# Reading an antibody interface on uS15, one substitution at a time

Our target is the small ribosomal subunit protein uS15, which binds ribosomal RNA. The binder is an antibody Fv: a heavy chain, HC, and a light chain, LC. Every structure and every binding outcome I describe is computed; nothing here has been measured at the bench.

Target, uS15: MPITKEEKQKVIQEFARFPGDTGSTEVQVALLTLRINRLSEHLKVHKKDHHSHRGLLMMVGQRRRLLRYLQREDPERYRALIEKLGIRG

Starting design, HC then LC: VH: EVQLVQSGAEVKKPGDSLKISCKGSGYSFTFSYIGWVRQKPGKGLEWMGIIDAFNSDTRYSPSSLGQVSISVDKSISTAYLQWSSLKASDTAMYYCARLTQDVTDRGRYYYLAYWGQGTLVTVSS VL: QSVLTQPPSVSAAPGQKVTISCSGSNSKIENNYMSWYQQLPETAPKLLIYENSERASGIPDRFSGSKSGTSATLGITGLQTGDEADYYCGTWLVSEDLWVFGTGTKVTVL

Backbone model:
């Protein structure tokens, strides 16, 4: 099931660092987390969808790189973000 | 700070209905997975089930399926555990927990990073 | 319901080391991440160790975790009276989409 515009906008609004922020690390990681969660549920049902499984691993890798970047640049923002999202840092 | 605050202790009779709550703060409820854990007197921890607060998708342990209902109210960041008809064997301490997730090539993993203080439910005739 | 087996109890004098084992089938232990929980008397459990060996925030380094084959182990060095508690291992069983706890171990400080 694709992410709706409304779902995306709600997540952007929740994680934006300032009004109009659509591109900060927090917003990017939050949107990736929404997509990762949705795709993970899809794969529970469609276990042989290897294309989607590869896409999941690529998104997890992308999120990890963003988190490591944030961790190096601003450890306090990093810790707040992973705690807010409930994800492994 | 992340907090899970549960509703107060309950003393009930067999056949009574009950709904206990777990209110969260300090994190995104949108991205929350809330689990319920039971501990009968003098016994160990027993998993009851999990809810994805985003879409209300639930997964119950075999012993809890059809016995109890897990739900959320996103507007007040609260998860619920509900019985339509309590039994004496439901006497236990009930904990909620917010799970932290990790994703690997084999699927999603969880661990119970934050816990509520517990709600003691006593059911006696 | 699947169960992870722990010894019912272990004990040692203050300052000594205890270890607590957690074992189950290969699919439950060998390929899954283990976490450990401490439950002090009359309190909620708290996370000690996640992903086999990572300490949760604020947990002192005298608590350690490891996993080898079908067995996971929690170690507590420098045992203190405040460590007297019940300890549980736990894991998410990916193939079954369920959480399972170990049977629990009571640590007694002599």
């Amino acid at each position: 099931m694709p992410i709706t515009k409304e779902e995306k906008q709600k997540v952007i609004q929740e994680f934006a660092r300032f009004p109009g922020d659509t591109g900060s690390t927090e917003v990017q990681v939050a949107l990736l987390t929404l997509r990762i969660n949705r795709l993970s549920e899809h794969l529970k049902v469609h276990k042989k969808d290897h294309h989607s499984h590869r896409g999941l691993l690529m998104m997890v890798g992308q999120r990890r790189r963003l988190l490591r970047y944030l961790q190096r640049e601003d450890p306090e923002r990093y810790r707040a973000l992973i705690e807010k999202l409930g994800i492994r840092g | 700070e992340v907090q899970l605050v549960q509703s107060g202790a309950e003393v009930k009779k067999p056949g009574d209905s009950l709904k206990i709550s777990c209110k969260g703060s300090g994190y995104s409820f949108t991205f929350s997975y809330i689990g319920w854990v039971r501990q009968k007197p003098g016994k160990g921890l027993e998993w009851m089930g999990i809810i994805d607060a985003f879409n209300s998708d639930t997964r119950y342990s075999p012993s809890s399926l059809g016995q109890v209902s897990i739900s959320v109210d996103k507007s007040i960041s609260t998860a619920y555990l509900q019985w339509s008809s309590l039994k004496a064997s439901d006497t236990a301490m009930y904990y909620c927990a917010r799970l932290t997730q990790d994703v690997t090539d084999r699927g999603r993993y969880y661990y119970l990073a934050y816990w509520g203080q517990g709600t003691l439910v006593t059911v006696s005739s | 319901q699947s169960v992870l087996t722990q010894p019912p109890s272990v004990s040692a004098a203050p300052g000594q080391k205890v270890t607590i084992s957690c074992s189950g089938s290969n699919s439950k232990i060998e390929n899954n991440y283990m976490s450990w929980y401490q439950q002090l008397p009359e309190t909620a459990p708290k996370l000690l160790i996640y992903e086999n060996s990572e300490r949760a925030s604020g947990i002192p380094d005298r608590f350690s975790g490891s996993k080898s084959g079908t067995s996971a182990t929690l170690g507590i060095t420098g045992l203190q009276t405040g460590d007297e508690a019940d300890y549980y291992c736990g894991t998410w069983l990916v193939s079954e989409d369920l959480w399972v706890f170990g049977t629990g171990t009571k640590v007694t400080v002599l």

Residue numbers simply run along each chain, not by an antibody numbering scheme.

Let's look at how the starting design sits. The HC does most of the work. In CDR-H1, Phe31 rests among the target's Val11, Phe15, Thr33, Leu34 and Leu85, while Ser28 and Thr30 hydrogen-bond to target Glu14. In CDR-H2, Phe54 lies against target Glu7 and Leu34.

CDR-H3 covers the end of the target chain. HC Arg98 hydrogen-bonds to the backbone of target Glu83 and Lys84, and Gln101 pairs backbone to backbone with Gly86 and Arg88. Further along the loop, HC Arg108 meets target Asn37, Ser40 and Glu41, with Lys44 nearby. The LC adds two salt bridges: Glu51 to target Arg88, and Asp97 to target Lys44.

Each mutant is compared with the current lead, and replaces it only if it is predicted to bind better.

## HC Tyr33→His, HC Phe54→Leu and HC Thr104→Gly

The Tyr33→His, Phe54→Leu, Thr104→Gly variant is set against the current lead, the starting design, and its predicted binding is found to be inferior. The lead stays.

Tyr33 only grazes target Asn37, and His33 loses even that. Leu54 keeps Leu34 and reaches Asn37, but gives up Glu7. Thr104 has a slight touch on target Leu57, which glycine, with no side chain, cannot make. Nearby, HC Gln101 loses its hydrogen bond to Asn37. The smaller, non-aromatic side chain at 54 may contribute, but three substitutions arrive together and we can't divide the blame.

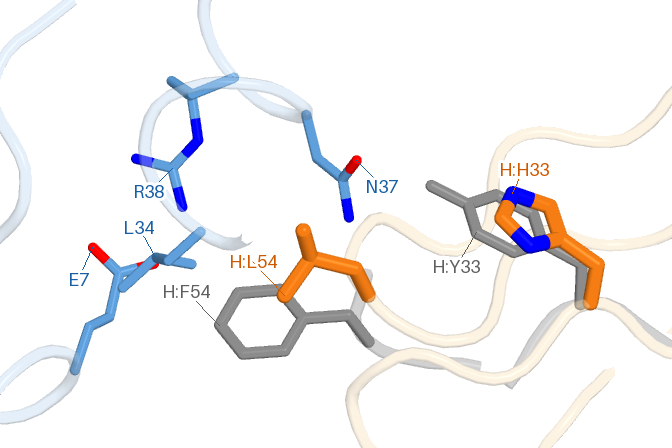
Close-up of HC Phe54→Leu and HC Tyr33→His near target Glu7, Leu34, Asn37 and Arg38, with the old side chains gray, the new ones orange and the target's residues blue. These views use one predicted model apiece and draw its polar contacts as dashes; the text goes by what most predictions agree on, which may be fewer bonds.

## HC Arg98→Tyr, HC Tyr111→Asp and LC Tyr50→Leu

Together, Arg98→Tyr, Tyr111→Asp and LC Tyr50→Leu have essentially no effect on predicted binding. The starting design remains the current lead.

Arg98 hydrogen-bonds to the backbone of target Glu83 and Lys84; Tyr98 does so with Glu83 and Gly86, and also rests on Gly86. HC Tyr111 makes only a marginal contact with target Arg88, and Asp111 makes none. LC Leu50 sits more firmly on Arg88 than Tyr50 does. Perhaps these gains and losses cancel, but the group result can't tell us what any one of them does.

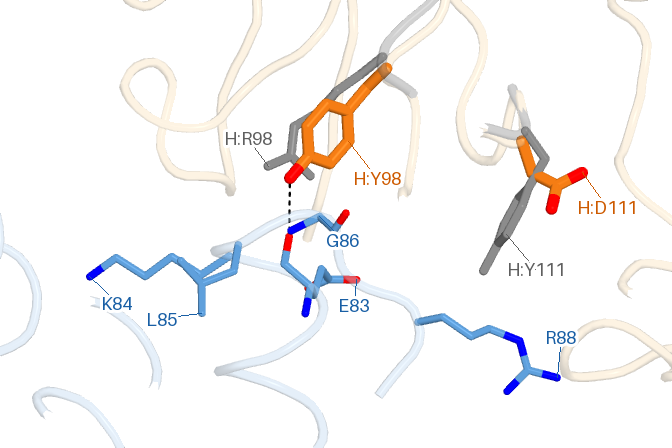
Close-up of HC Arg98→Tyr and HC Tyr111→Asp near target Glu83, Lys84, Leu85, Gly86 and Arg88.

## HC Phe54→Val, HC Asp57→Gly and LC Glu51→Ala

The combination of Phe54→Val, Asp57→Gly and LC Glu51→Ala is likely a large setback, by prediction. It is not carried forward.

Phe54 covers target Glu7 and Leu34, whereas Val54 has no lasting contact. Asp57 touches nothing in the lead, and neither does Gly57. On the LC, Glu51 has a salt bridge to target Arg88; alanine has no charge to offer and leaves only a faint contact. The lost nonpolar cover and the lost salt bridge are both plausible causes, and this mutant doesn't separate them.

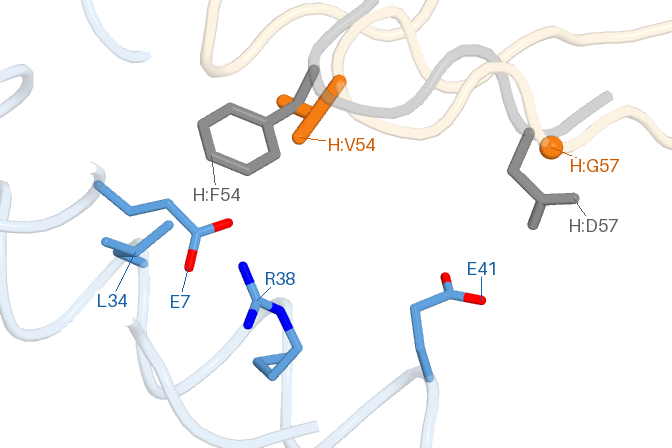
Close-up of HC Phe54→Val and HC Asp57→Gly near target Glu7, Leu34, Arg38 and Glu41.

## HC Arg108→Leu

The Arg108→Leu variant is set against the current lead, and its predicted binding is found to be superior. It becomes the new lead.

Arg108 holds a hydrogen bond to target Asn37 and a salt bridge to Glu41, but it also sits near Lys44, which carries the same charge. Leu108 drops all of that and settles against Ile36 and Ser40. A likely reason is that an aliphatic side chain suits Ile36, while the crowding of positive charge by Lys44 disappears. Elsewhere, HC Gln101 gains a hydrogen bond to target Arg63.

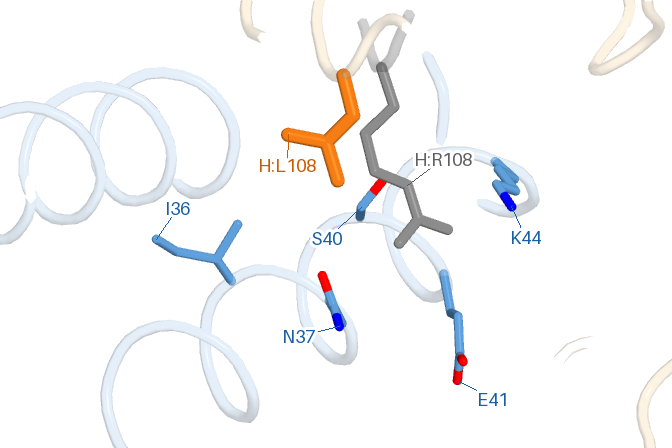
Close-up of HC Arg108→Leu near target Ile36, Asn37, Ser40, Glu41 and Lys44.

## LC Asp97→Tyr

LC Asp97→Tyr has next to no effect on predicted binding. The lead with Leu108 stays.

Asp97 has a salt bridge to target Lys44. Tyr97 cannot form one, yet still lies against that lysine. Meanwhile HC Asp57 picks up a salt bridge to Lys44, so the pairing of charges moves to the other chain, which may be why the balance holds.

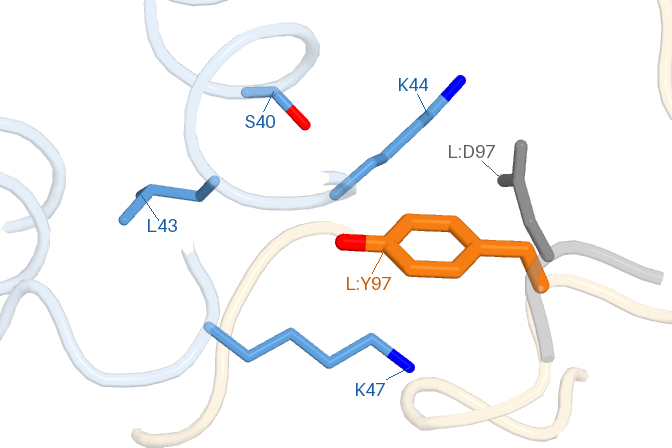
Close-up of LC Asp97→Tyr near target Ser40, Leu43, Lys44 and Lys47.

## HC Arg98→Tyr

Arg98→Tyr, now on its own, is likely a setback, and the predicted loss is large. The lead is unchanged.

Arg98 hydrogen-bonds to the backbone of target Glu83 and Lys84. Tyr98 bonds to the backbone of Gly86 instead and leans on that glycine. One inference is that a positive charge is useful beside the acidic Glu83. Remember, though, that the same substitution came out level in the starting design, alongside two others. Either those companions or the different background may matter.

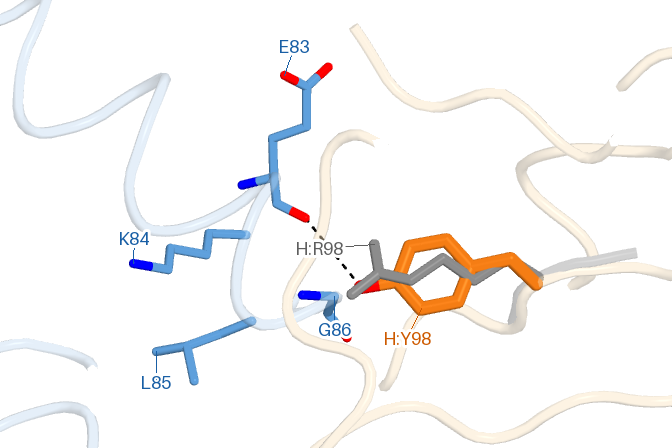
Close-up of HC Arg98→Tyr near target Glu83, Lys84, Leu85 and Gly86.

## HC Val103→Ile

The Val103→Ile variant is set against the current lead, and its binding is predicted to be inferior. Val103 is kept.

Both side chains rest on target Val60, so the direct contact looks unchanged. The differences are in the neighbors: HC Gln101 loses its hydrogen bond to Arg63, and Leu108 loses Ile36. The extra bulk of isoleucine may disturb them.

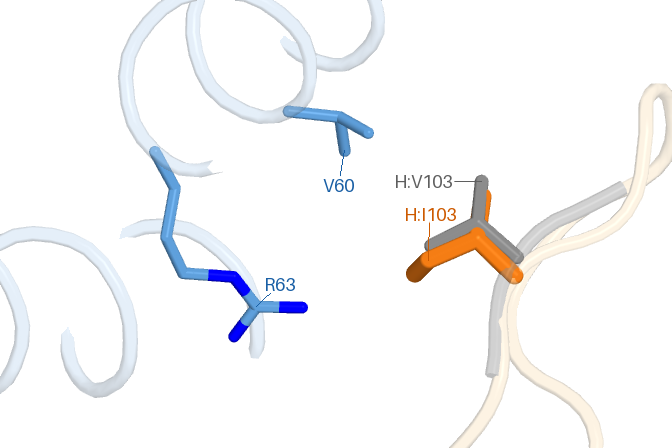
Close-up of HC Val103→Ile near target Val60 and Arg63.

## HC Arg98→Gln

Arg98→Gln weakens predicted binding. The lead still carries Arg98.

Glutamine is polar but shorter and uncharged. It loses the hydrogen bonds to the backbone of target Glu83 and Lys84, and keeps just a light touch on Gly86. As with tyrosine alone, the positive charge beside Glu83 is gone, which plausibly costs binding.

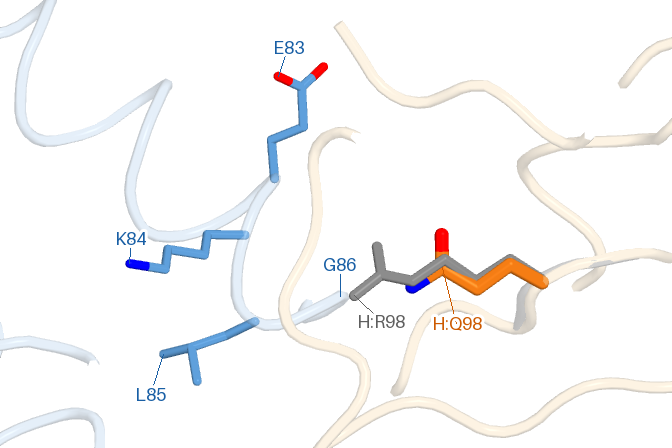
Close-up of HC Arg98→Gln near target Glu83, Lys84, Leu85 and Gly86.

## HC Thr100→Ile

Thr100→Ile is likely a wash, according to the prediction, and the lead does not change.

Thr100 and Ile100 both rest on target Gly86 and Ile87. The larger, more nonpolar side chain finds no new partner, which fits the level result.

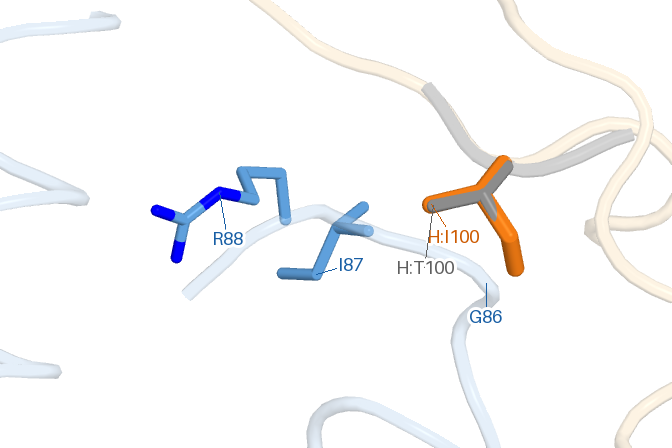
Close-up of HC Thr100→Ile near target Gly86, Ile87 and Arg88.

## HC Tyr111→Glu, HC Tyr114→Arg and LC Asp97→Tyr

The Tyr111→Glu, Tyr114→Arg, LC Asp97→Tyr variant is set against the current lead, and its predicted binding is found to be superior. All three substitutions are carried forward.

The contacts don't explain this. Glu111, like Tyr111, only brushes target Arg88. Arg114 gives up the hydrogen bond Tyr114 made to Glu83 and gains nothing steady. LC Tyr97 swaps a salt bridge for a nonpolar contact with Lys44, again with HC Asp57 pairing to that lysine, while LC Glu51 loses Arg88. Since LC Asp97→Tyr alone came out level in this same lead, the gain seems to need one or both HC substitutions, but we can't say which.

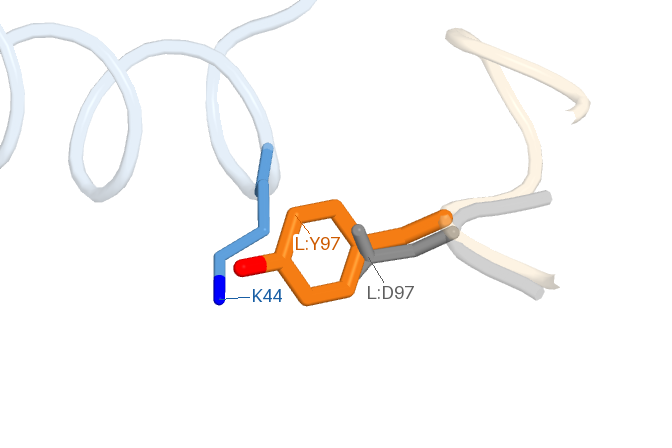
Close-up of LC Asp97→Tyr near target Lys44.

## HC Leu108→Ala

Leu108→Ala weakens predicted binding. Leu108 stays in the lead.

Leu108 covers target Ile36 and Ser40; the smaller Ala108 reaches neither. HC Val103 and Asp105 gain contacts with Leu56 and Leu57, but Gln101 loses its hydrogen bond to Arg63. Lost nonpolar surface is the simplest inference.

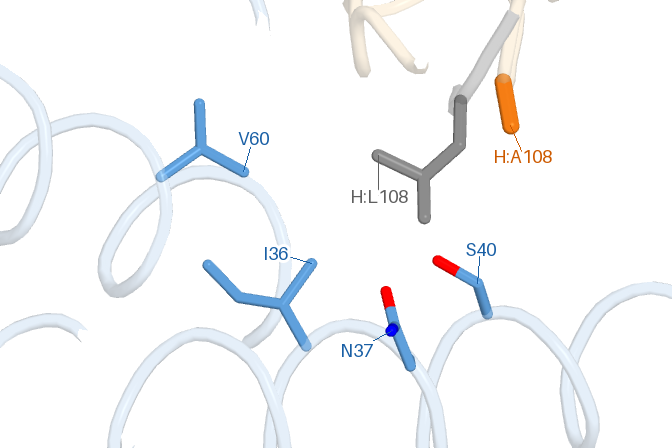
Close-up of HC Leu108→Ala near target Ile36, Asn37, Ser40 and Val60.

## HC Asp57→Tyr, HC Leu108→Tyr and LC Tyr97→Gly

The set of Asp57→Tyr, Leu108→Tyr and LC Tyr97→Gly is likely a setback, and a large one by prediction. The lead holds.

Tyr57 loses the salt bridge Asp57 makes to target Lys44. Tyr108 keeps Ser40 but not Ile36. LC Gly97, lacking a side chain, leaves Lys44 altogether. LC Glu51 regains its salt bridge to Arg88, evidently without rescuing the design. Loss of contact around Lys44 may matter, but the three effects stay tangled.

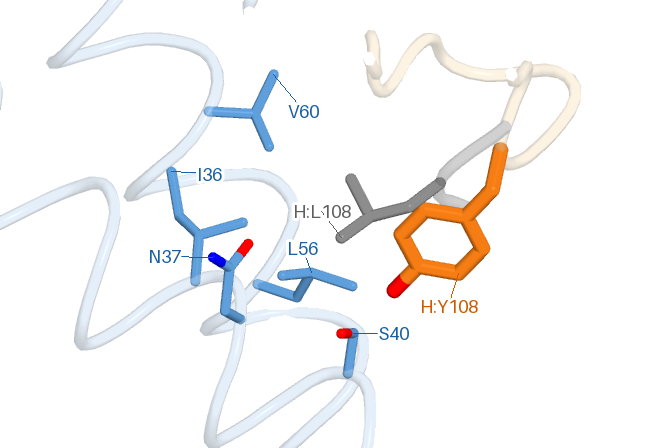
Close-up of HC Leu108→Tyr near target Ile36, Asn37, Ser40, Leu56 and Val60.

## HC Phe31→Met

The Phe31→Met variant is set against the current lead, and its predicted binding is found to be superior. Met31 goes into the new lead.

Phe31 touches target Val11, Phe15, Ala30, Thr33, Leu34 and Leu85. Met31 keeps Phe15, Thr33, Leu34 and Leu85, so the pocket stays nonpolar without an aromatic ring. Its own contacts shrink, so they don't account for the gain. Part of it may come from HC Tyr33, which now hydrogen-bonds to Glu41.

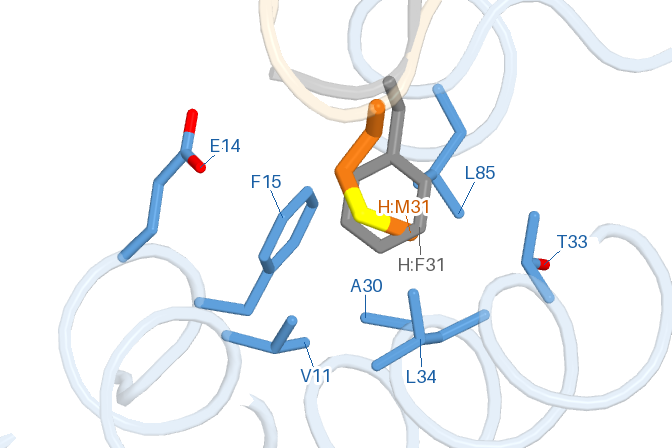
Close-up of HC Phe31→Met near target Val11, Glu14, Phe15, Ala30, Thr33, Leu34 and Leu85.

## HC Thr30→Ile

Thr30→Ile has almost no effect on predicted binding. Thr30 is retained.

Thr30 hydrogen-bonds to target Glu14. Isoleucine's side chain cannot, and it merely skims Lys10 and Glu14. The inference is that this hydrogen bond adds little here.

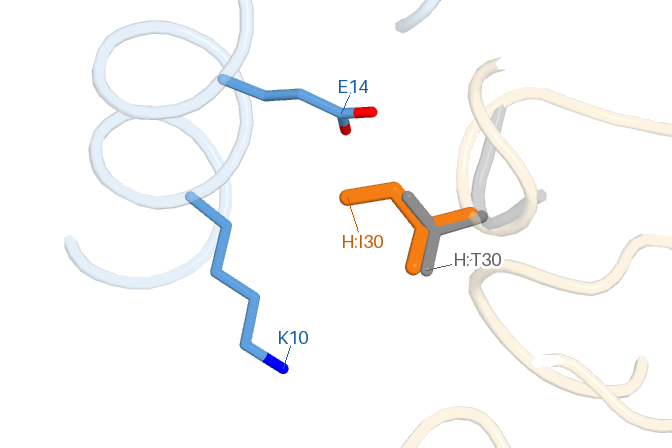
Close-up of HC Thr30→Ile near target Lys10 and Glu14.

## HC Asn55→Ser

Asn55→Ser is likely a wash in predicted binding, and the lead keeps Asn55.

Both side chains are polar, and both hydrogen-bond to target Glu41, which probably explains the tie. HC Leu108 loses Ser40, while the backbone of Thr58 gains a hydrogen bond to Lys44.

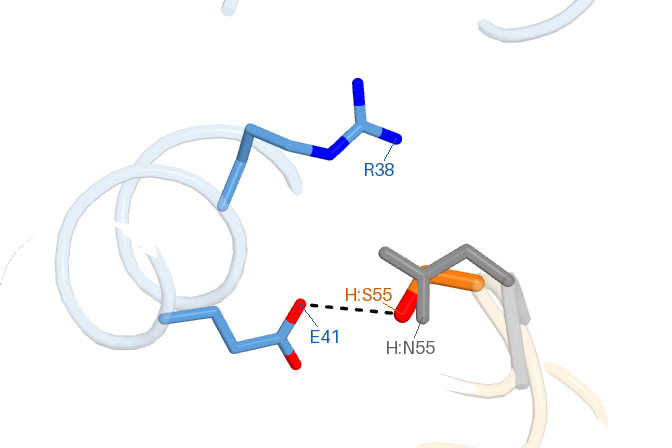
Close-up of HC Asn55→Ser near target Arg38 and Glu41.

## The best design

The best design is therefore the lead with HC Phe31→Met, Arg108→Leu, Tyr111→Glu and Tyr114→Arg, plus LC Asp97→Tyr. It is predicted to bind far better than the starting design.

Best design, HC then LC: VH: EVQLVQSGAEVKKPGDSLKISCKGSGYSFTMSYIGWVRQKPGKGLEWMGIIDAFNSDTRYSPSSLGQVSISVDKSISTAYLQWSSLKASDTAMYYCARLTQDVTDRGLYYELARWGQGTLVTVSS VL: QSVLTQPPSVSAAPGQKVTISCSGSNSKIENNYMSWYQQLPETAPKLLIYENSERASGIPDRFSGSKSGTSATLGITGLQTGDEADYYCGTWLVSEYLWVFGTGTKVTVL

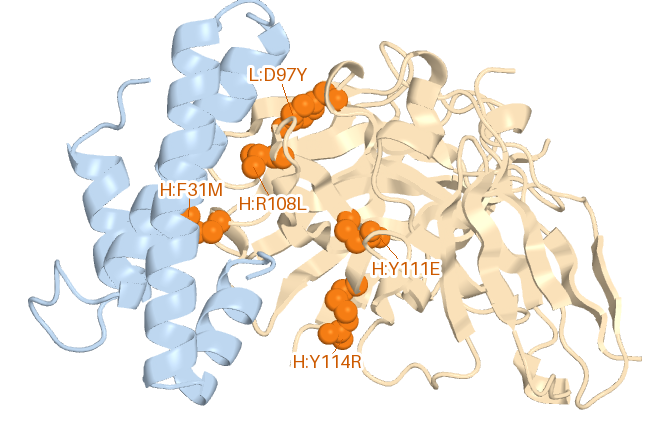
The whole final complex, with the target pale blue, the binder pale orange and the side chains that differ from the start shown as orange spheres.

## What this target wants from a binder

The predictions favor a mostly HC interface with nonpolar anchors and a few well-placed charges.

At HC 31, facing target Phe15, Leu34 and Leu85, they favor a flexible nonpolar side chain, with methionine ahead of phenylalanine. At HC 54, keep phenylalanine over Leu34: leucine and valine both appear only in losing groups, so the warning is real but not isolated.

At HC 108, beside Ile36 and Ser40, choose leucine. Arginine and alanine are each predicted to be worse, and tyrosine appears only in a poor combination. At HC 103, valine suits Val60, and one more carbon already costs binding.

At HC 98, keep arginine by Glu83 and Lys84. Glutamine and tyrosine each lose when tested alone, although tyrosine breaks even in one combination. Around Lys44, an acidic HC 57 can supply the salt bridge, which leaves LC 97 free to be aspartate or tyrosine. Removing both contacts together, along with Leu108, goes badly.

Some positions are tolerant: HC 30 and 100 accept isoleucine, and HC 55 accepts serine, which still reaches Glu41. Glu111 and Arg114 come with a gain that their contacts don't explain, so treat them as a pair to test separately. LC Glu51 is also unsettled: its removal sits in a poor group, yet the best design does without its contact to Arg88.

Avoid, then, shrinking the nonpolar anchors or neutralizing Arg98, and don't judge a substitution by its contact list alone.